# Substitutions in a minibinder against a Flavobacteriales cupin protein

The target is a cupin type-2 domain-containing protein from Flavobacteriales.

Target sequence: MIKSMISICTALLLSVTIQAQEYFNLNVLKNAAPDHNVNVHSLCSDSYESSYIIWVQDSVKPHYHAEHTELVYVLEGKGRFFIGDTSYLIKPGDYLRIPQGKIHSFKNNTENEVKVISIQTPEFKGKDRIWVEKQE

Starting binder sequence: QNESKELSEAVMQLQNILSDAFEQVKNDPEAYKQLGKFKDALEEADDLETVLKIAEAVEKFVREYNKAAQ

In silico complex, binder last:
């Protein structure tokens, strides 16, 4: 009897922990690879969206998504974000919508890493990132 | 399958590594061409094992490049 009750409570606690897969406190997620320029950690994905935490030390080169809209929300850090012919000085709390096909890039102009959530719609399988070579 | 999530993360990580490596070797045409071959291989890859093998090869290439440049 007591063993069964303990097992049920443990299973319920594990279920709550597993449902935390749909709930994240993004502030406590730490960069496991701070020596890399860019580190990506997948949060959630289904047929409607894929979401990631991304840490950037220096820069993200110009690229676009042929079949996705990307939403970016800045959690930590500062830098300059380029979308098409326009750029923005970004800071925590800023939100960016990157339309399908729009060339974008980022430069961290500080010594502190930038942390963002990135949401791609629809489901992102990793390859719809088409890099644009810079002029010589 | 949950493979899609892990595959997309691995693809993105390898693309980010390649992006940095291209910048590092931008003035070395032979190294740049070799990285291009890794990029082409990644574009053709459709499973996690293949992507991870390419990633290992890219990291080895960059490590050896850095050692030779000392």
């Amino acid at each position: 009897m007591i063993k069964s009750m303990i097992s049920i409570c443990t299973a319920l606690l594990l279920s709550v922990t597993i449902q935390a897969q749909e709930y994240f406190n993004l502030n406590v997620l730490k960069n496991a690879a701070p020596d890399h320029n860019v580190n990506v950690h997948s949060l959630c994905s289904d047929s409607y969206e894929s979401s990631y935490i991304i840490w950037v030390q220096d820069s993200v080169k110009p690229h676009y998504h042929a079949e996705h809209t990307e939403l970016v929300y800045v959690l930590e850090g500062k830098g300059r974000f380029f979308i098409g012919d326009t750029s923005y000085l970004i800071k925590p709390g800023d939100y960016l919508r990157i339309p399908q096909g729009k060339i974008h890039s980022f430069k961290n102009n500080t010594e502190n890493e930038v942390k963002v959530i990135s949401i791609q719609t629809p489901e992102f399988k990793g390859k719809d990132r088409i890099w644009v070579e810079k002029q010589e | 399958q949950n493979e899609s999530k892990e595959l997309s993360e691995a693809v993105m990580q390898l693309q980010n590594i390649l992006s940095d490596a291209f910048e590092q070797v931008k003035n070395d045409p032979e190294a740049y061409k070799q990285l291009g071959k890794f990029k082409d291989a990644l574009e053709e890859a459709d499973d996690l094992e293949t992507v991870l093998k390419i990633a290992e090869a890219v990291e080895k290439f960059v490590r050896e490049y850095n050692k030779a440049a000392q």

Nothing here is measured in the laboratory: all structures and effects on binding are computed predictions.

## E9R+E43M

Our model estimates that E9R+E43M sharply diminishes binding relative to the starting design, our first baseline. Binder Glu9, in helix 1, hydrogen-bonds to the backbone of target Ser42, while the backbone of binder Glu43, in helix 2, bonds to target Lys127. The mutant cannot be placed reliably on the target, so its contacts are unknown. Neither substitution can be blamed individually, and both are dropped.

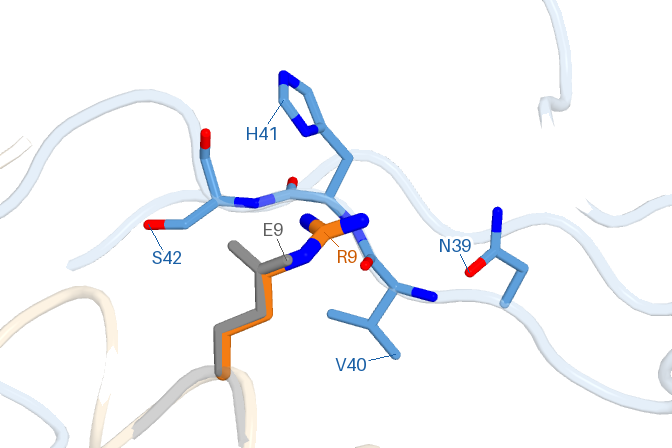
E9R overlaid on the baseline pose, with the old side chain in gray, the new one in orange, and target Asn39, Val40, His41 and Ser42 in blue. Dashes in these pictures mark polar contacts in a single prediction; only those that persist from model to model count as bonds in the text.

## S19T

S19T greatly weakens predicted binding. Binder Ser19, in helix 1, only grazes target Lys61 and Trp131, and the mutant has no dependable bound position. Threonine branches close to the backbone and may fit this part of the helix poorly, but such faint contacts do not explain so large a loss. Ser19 stays.

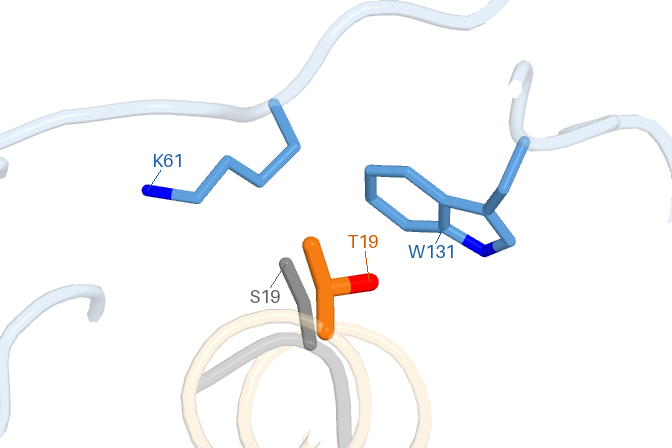
S19T overlaid on the baseline pose, with target Lys61 and Trp131.

## K5M

Where K5M is made, the binder's computed affinity climbs. In helix 1, binder Lys5 rests against target Ser42 and hydrogen-bonds to the backbone of target Leu43. Methionine gives up that bond and lies across target Ser42, Cys44 and Ser45 as the binder shifts position. This stretch of strand may prefer an uncharged side chain. The mutant becomes the baseline.

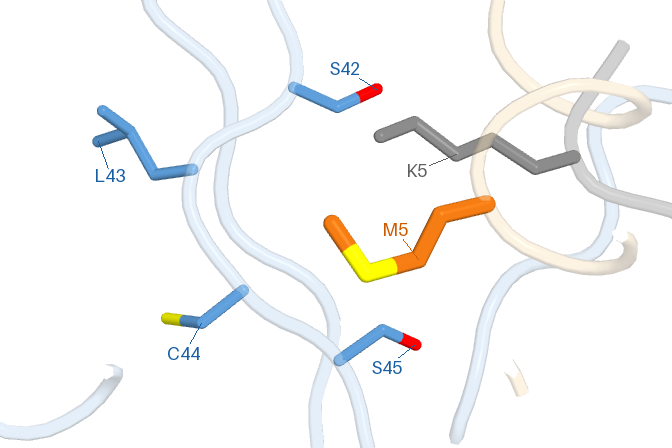
K5M beside target Ser42, Leu43, Cys44 and Ser45.

## E59D

Under E59D, modelled affinity for the target holds about steady. Binder Glu59, in helix 3, only brushes the target's Met5, whereas the shorter aspartate sits against it and hydrogen-bonds to its backbone. Helix 1 also gains contacts, yet the additions bring no clear benefit, and Glu59 is retained.

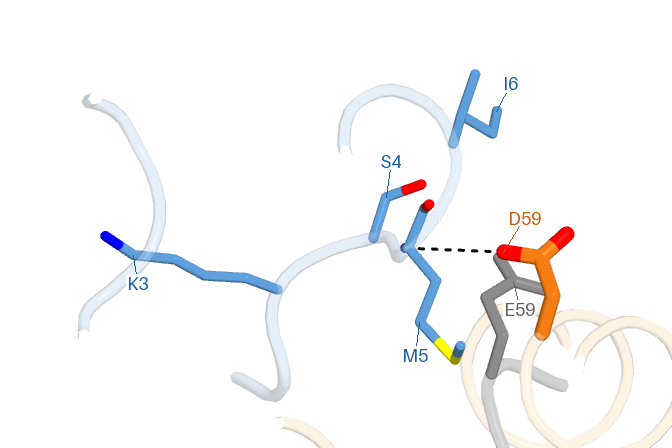
E59D with target Lys3, Ser4, Met5 and Ile6.

## D20E

With D20E, binding is expected to be compromised. Binder Asp20, in helix 1, both touches and hydrogen-bonds to target Asn37, and glutamate does the same, so the contacts leave the loss unexplained. Since the charge is unchanged, the extra length may be a poorer fit to this target loop. The baseline keeps Asp20.

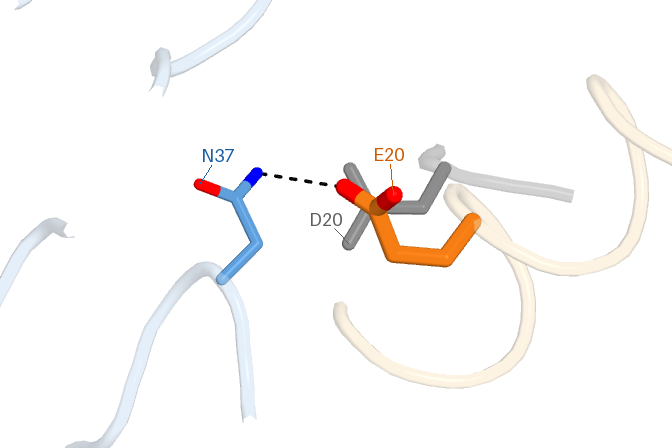
D20E next to target Asn37.

## Q15Y

In the Q15Y mutant, predicted binding is about as strong as in the baseline. Binder Gln15, in helix 1, lies against target Arg129 and hydrogen-bonds to it. Tyrosine instead covers target Gly126, Lys127 and Trp131. Binder Phe22 and Lys39 also reach that tryptophan, while the backbone of binder Met12 loses its bond to target Arg129. New packing seems to offset lost hydrogen bonds, and Gln15 stays.

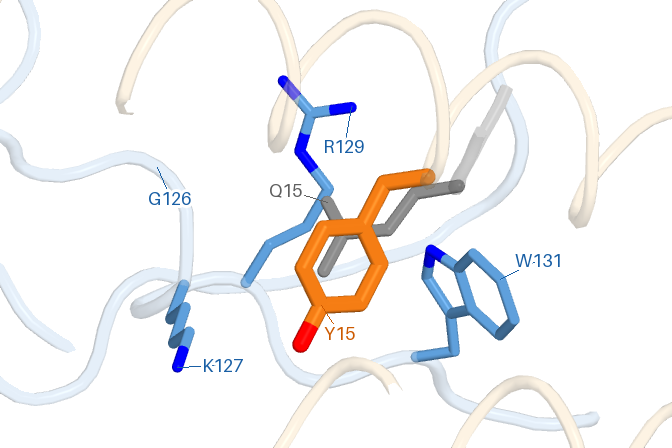
Q15Y among target Gly126, Lys127, Arg129 and Trp131.

## A10I+E44Q

Our model estimates that A10I+E44Q diminishes binding. Binder Ala10, in helix 1, has no lasting contact with the target, while the larger isoleucine reaches target Leu12. In helix 2, binder position 44 skims target Lys127 as either glutamate or glutamine. The loss could come from the added bulk or from removing a negative charge near that lysine, and this pair cannot separate the two. Neither is kept.

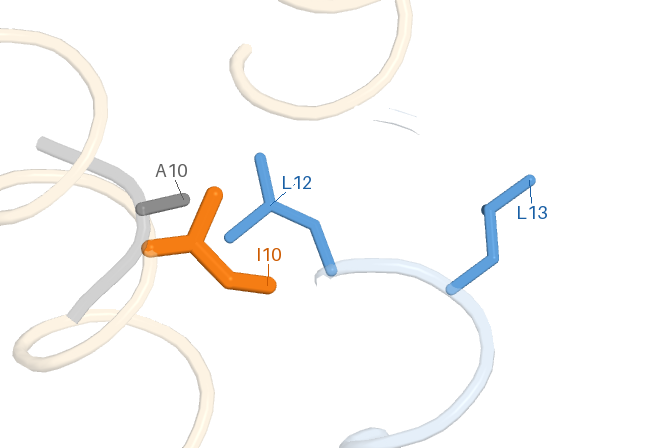
A10I with target Leu12 and Leu13.

## S4N

S4N has no appreciable effect on computed binding. Binder Ser4, early in helix 1, makes only glancing contact with target Glu123 in this baseline, and asparagine finds no stable partner. That contact appears to contribute little. The baseline is unchanged.

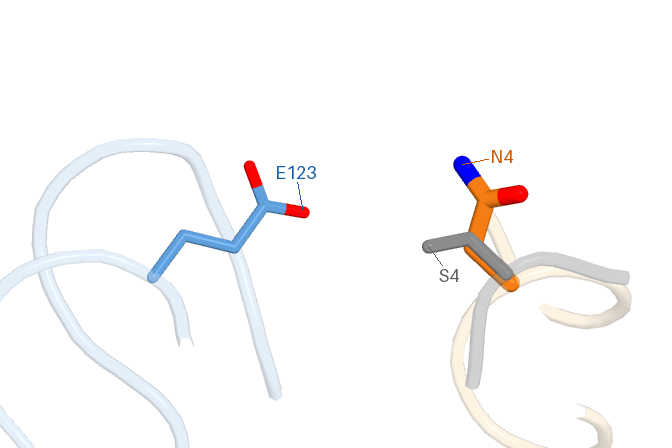
S4N and target Glu123.

## Q13N

Where Q13N is made, predicted affinity rises. Binder Gln13, in helix 1, hydrogen-bonds to target Asn39 and to the backbone of target Val40, against which it also sits. Asparagine, one methylene shorter, lets go of Asn39 but preserves the interactions with Val40. The binder repositions, and its Glu9 now meets that valine too. A shorter amide may let the helix settle better against the target strand. Q13N joins K5M in the baseline.

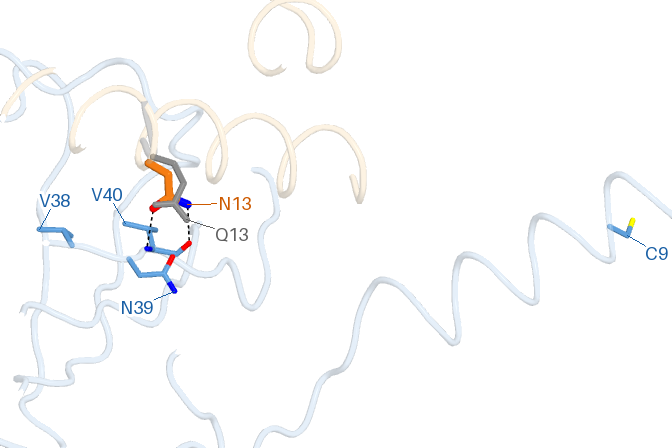
Q13N with target Cys9, Val38, Asn39 and Val40.

## N13F

With N13F, binding is expected to be severely compromised. The phenylalanine side chain cannot replace the hydrogen bond from binder Asn13 to the backbone of target Val40. The ring meets target His36 instead, and the binder moves. Both its bulk and its lack of a polar group plausibly count against it. Asn13 remains.

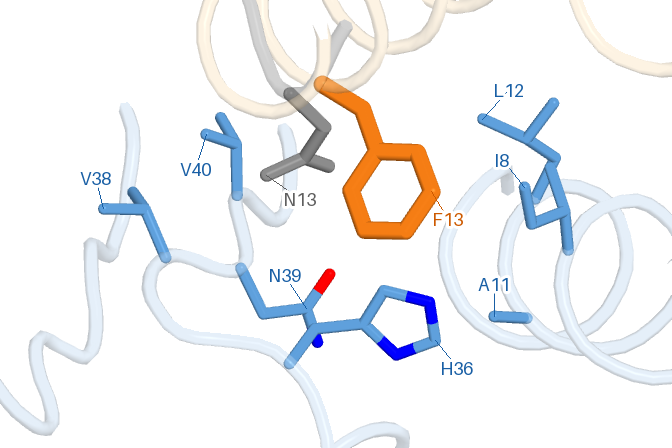
N13F with target residues including His36, Val38, Asn39 and Val40.

## M5Q+V11I

In the M5Q+V11I mutant, modelled binding is stronger than in the baseline. Both positions lie in binder helix 1. Gln5 keeps methionine's packing against target Ser42, Cys44 and Ser45, and its amide adds hydrogen bonds to target Ser42 and the Leu43 backbone. Binder Ile11 covers target Gly126 and Lys127 as valine does, with a little more nonpolar surface. Nearby, binder Glu9 trades a hydrogen bond to target Ser42 for one to target His41.

Either substitution, or both, could account for the gain. They enter the baseline together.

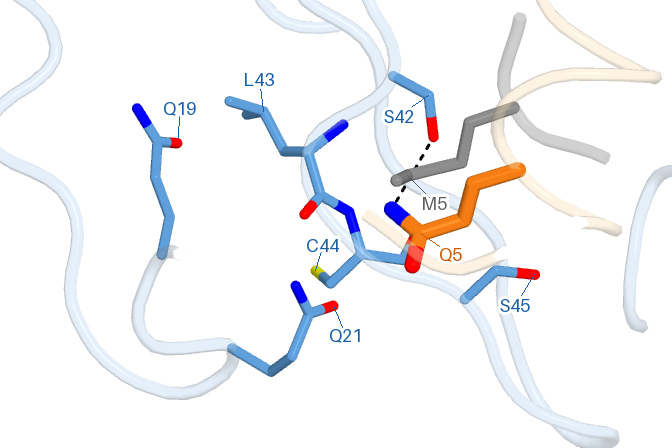
M5Q with target Gln19, Gln21, Ser42, Leu43, Cys44 and Ser45.

## F22M

Under F22M, predicted affinity goes down. Binder Phe22, late in helix 1, leans on target Gln135, whereas methionine makes no persistent contact. The binder shifts, and its Tyr32 loses backbone-directed hydrogen bonds to target Gln135 and Glu136. The rigid ring may help hold the target's C-terminal tail in a way that a flexible chain cannot. Phe22 is retained.

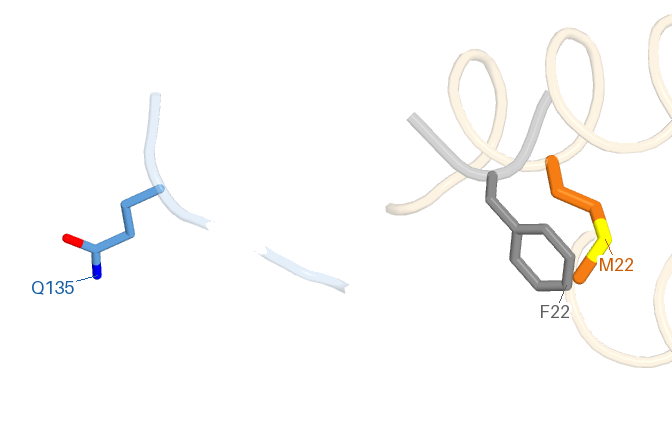
F22M and target Gln135.

## N13F on the baseline carrying M5Q+V11I

Our model estimates that N13F diminishes binding on this baseline as well. The ring touches target His36 and Asn39 in place of asparagine's hold on target Val40. The binder moves, losing the hydrogen bonds from its Glu9 to target His41 and from its Tyr32 to the backbone of target Gln135. The disturbance thus extends well beyond the substituted site, and Asn13 stays.

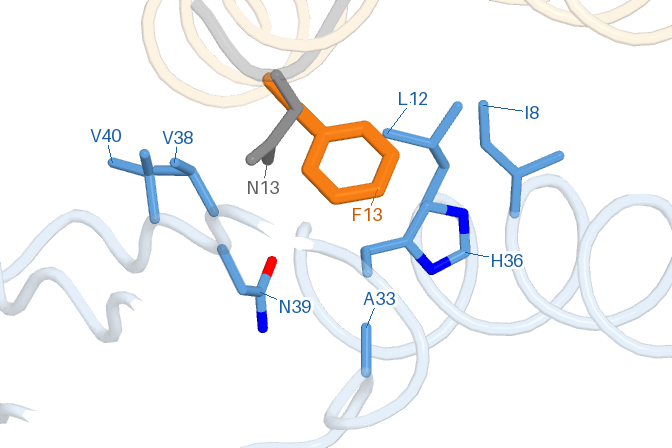
N13F with target residues including Ala33, His36, Asn39 and Val40.

## Y32W

Y32W leaves predicted binding essentially unchanged. Binder Tyr32, in helix 2, lies along target Gln135 and Glu136 and hydrogen-bonds to the backbone of each. Tryptophan keeps the packing and the bond to Glu136, and new contacts appear elsewhere, including binder Lys39 against target Gln135. Either aromatic side chain seems able to serve here. The baseline keeps tyrosine.

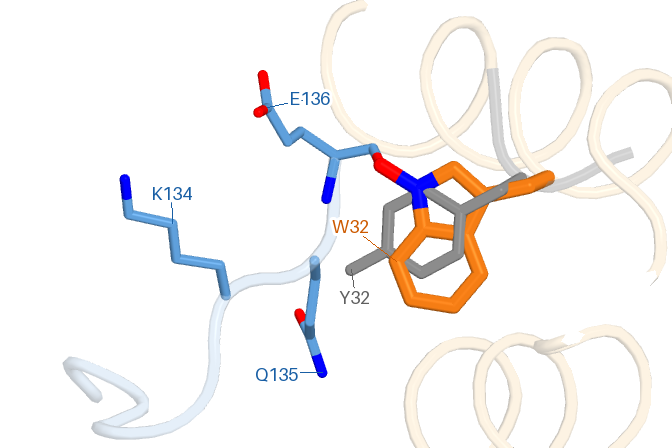
Y32W beside target Lys134, Gln135 and Glu136.

## N16A+K26R

Where N16A+K26R is made, computed affinity is roughly preserved. In helix 1, alanine keeps binder Asn16's contact with target Val38 but loses its hydrogen bond to target Arg129. Binder position 26, in a loop, has no regular target partner before or after. Binder Leu18 and Phe22 gain contact with target Trp131, which may compensate for the lost bonding. Neither substitution is carried forward.

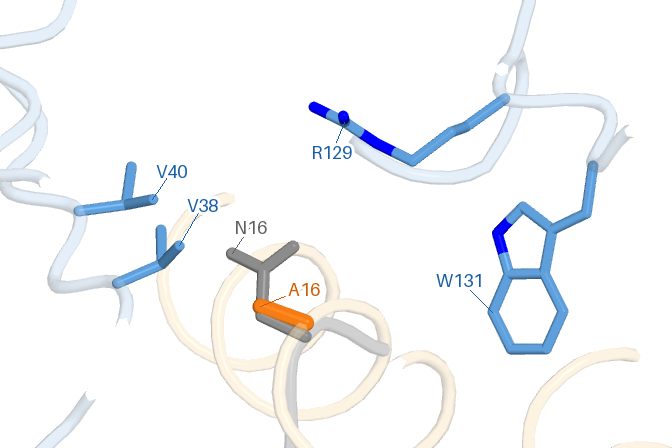
N16A with target Val38, Val40, Arg129 and Trp131.

## D20S

Under D20S, modelled affinity falls. In this baseline, binder Asp20 forms a salt bridge with target Lys61 as well as hydrogen-bonding to target Asn37. The small, neutral serine loses both interactions and scarcely reaches Asn37. Taken with D20E, this suggests that both charge and length matter here. Asp20 remains.

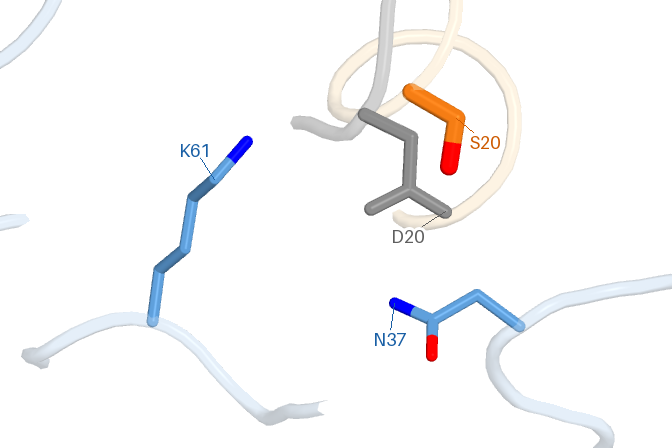
D20S with target Asn37 and Lys61.

## N13Q

With N13Q, which restores the starting residue, binding is expected to suffer badly. Binder Gln13 keeps the bond to the backbone of target Val40, regains one to target Asn39 and touches target Leu12. However, binder Glu9 loses its bond to target His41, and binder Tyr32 loses its bonds to the target's tail. The longer side chain seems to gain local contacts at the expense of the wider fit, and it is not adopted.

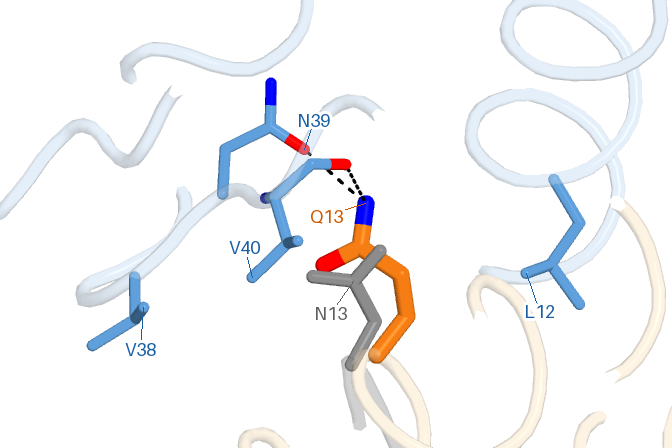
N13Q with target Leu12, Val38, Asn39 and Val40.

## N13H

In the N13H mutant, predicted binding is far weaker than in the baseline. Histidine sits against target Asn39 and Val40 and still bonds to the Val40 backbone. Yet the binder shifts, and its Gln5 loses hydrogen bonds to target Ser42 and Leu43 along with its contact with target Cys44. Keeping the local bond is apparently not enough when the side chain is larger. Asn13 stays.

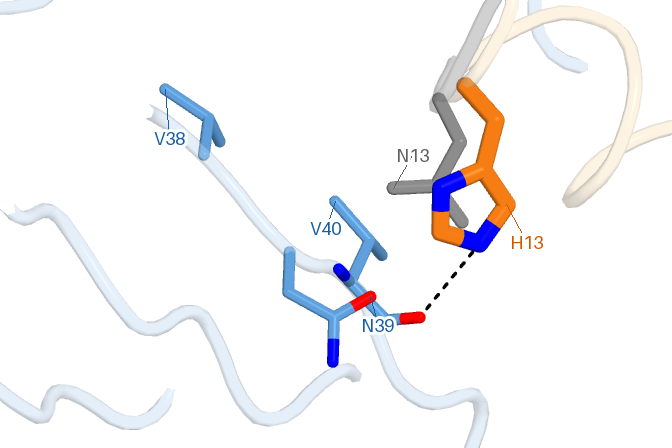
N13H beside target Val38, Asn39 and Val40.

## The final design

The best design carries K5Q+V11I+Q13N, with position 5 reached by way of methionine. It is predicted to bind far better than the starting design, and its interface is modelled with confidence.

Final binder sequence: QNESQELSEAIMNLQNILSDAFEQVKNDPEAYKQLGKFKDALEEADDLETVLKIAEAVEKFVREYNKAAQ

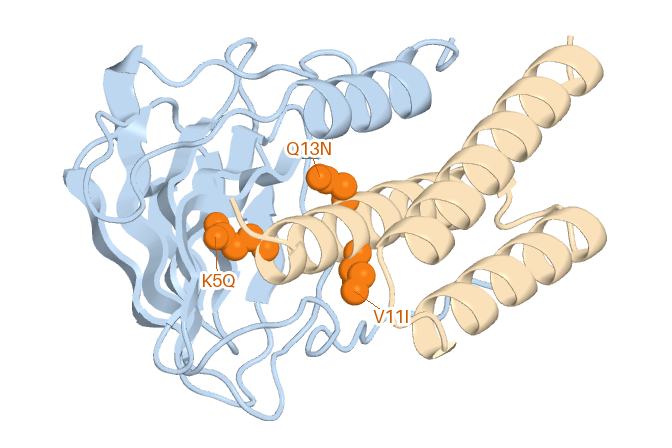
The whole final complex, with the target in pale blue, the binder in pale orange and the side chains of K5Q+V11I+Q13N as orange spheres.

## What this target wants from a binder

The predictions favor a binder whose first helix carries most of the interface, running along the target's Val38 to Ser45 strand and its Phe124 to Arg129 loop. The clearest preference is for asparagine at binder position 13, a compact amide that bonds to the backbone of target Val40. At binder position 5, they favor an uncharged side chain that spans target Ser42 to Ser45. Glutamine there does best, though it is tested only together with isoleucine at position 11.

Further along the binder, they favor aspartate at position 20, facing target Asn37 and Lys61, over glutamate or serine. They also favor aromatic residues against the target's tail: phenylalanine at binder position 22, and tyrosine or tryptophan at 32. Binder Ser8 bonds to target Tyr52, and binder Met12 nestles among target Val40, Tyr52, Phe124 and Arg129, but alternatives to these two are untested.

The predictions argue against larger side chains at binder position 13, threonine at 19, and the pairs E9R+E43M and A10I+E44Q. The substitutions tried at binder positions 4, 15 and 59, and at 16 and 26 together, make little difference. Extra contacts alone are a poor guide on this target, where the favored side chains are those that fit their own site while preserving the rest of the interface.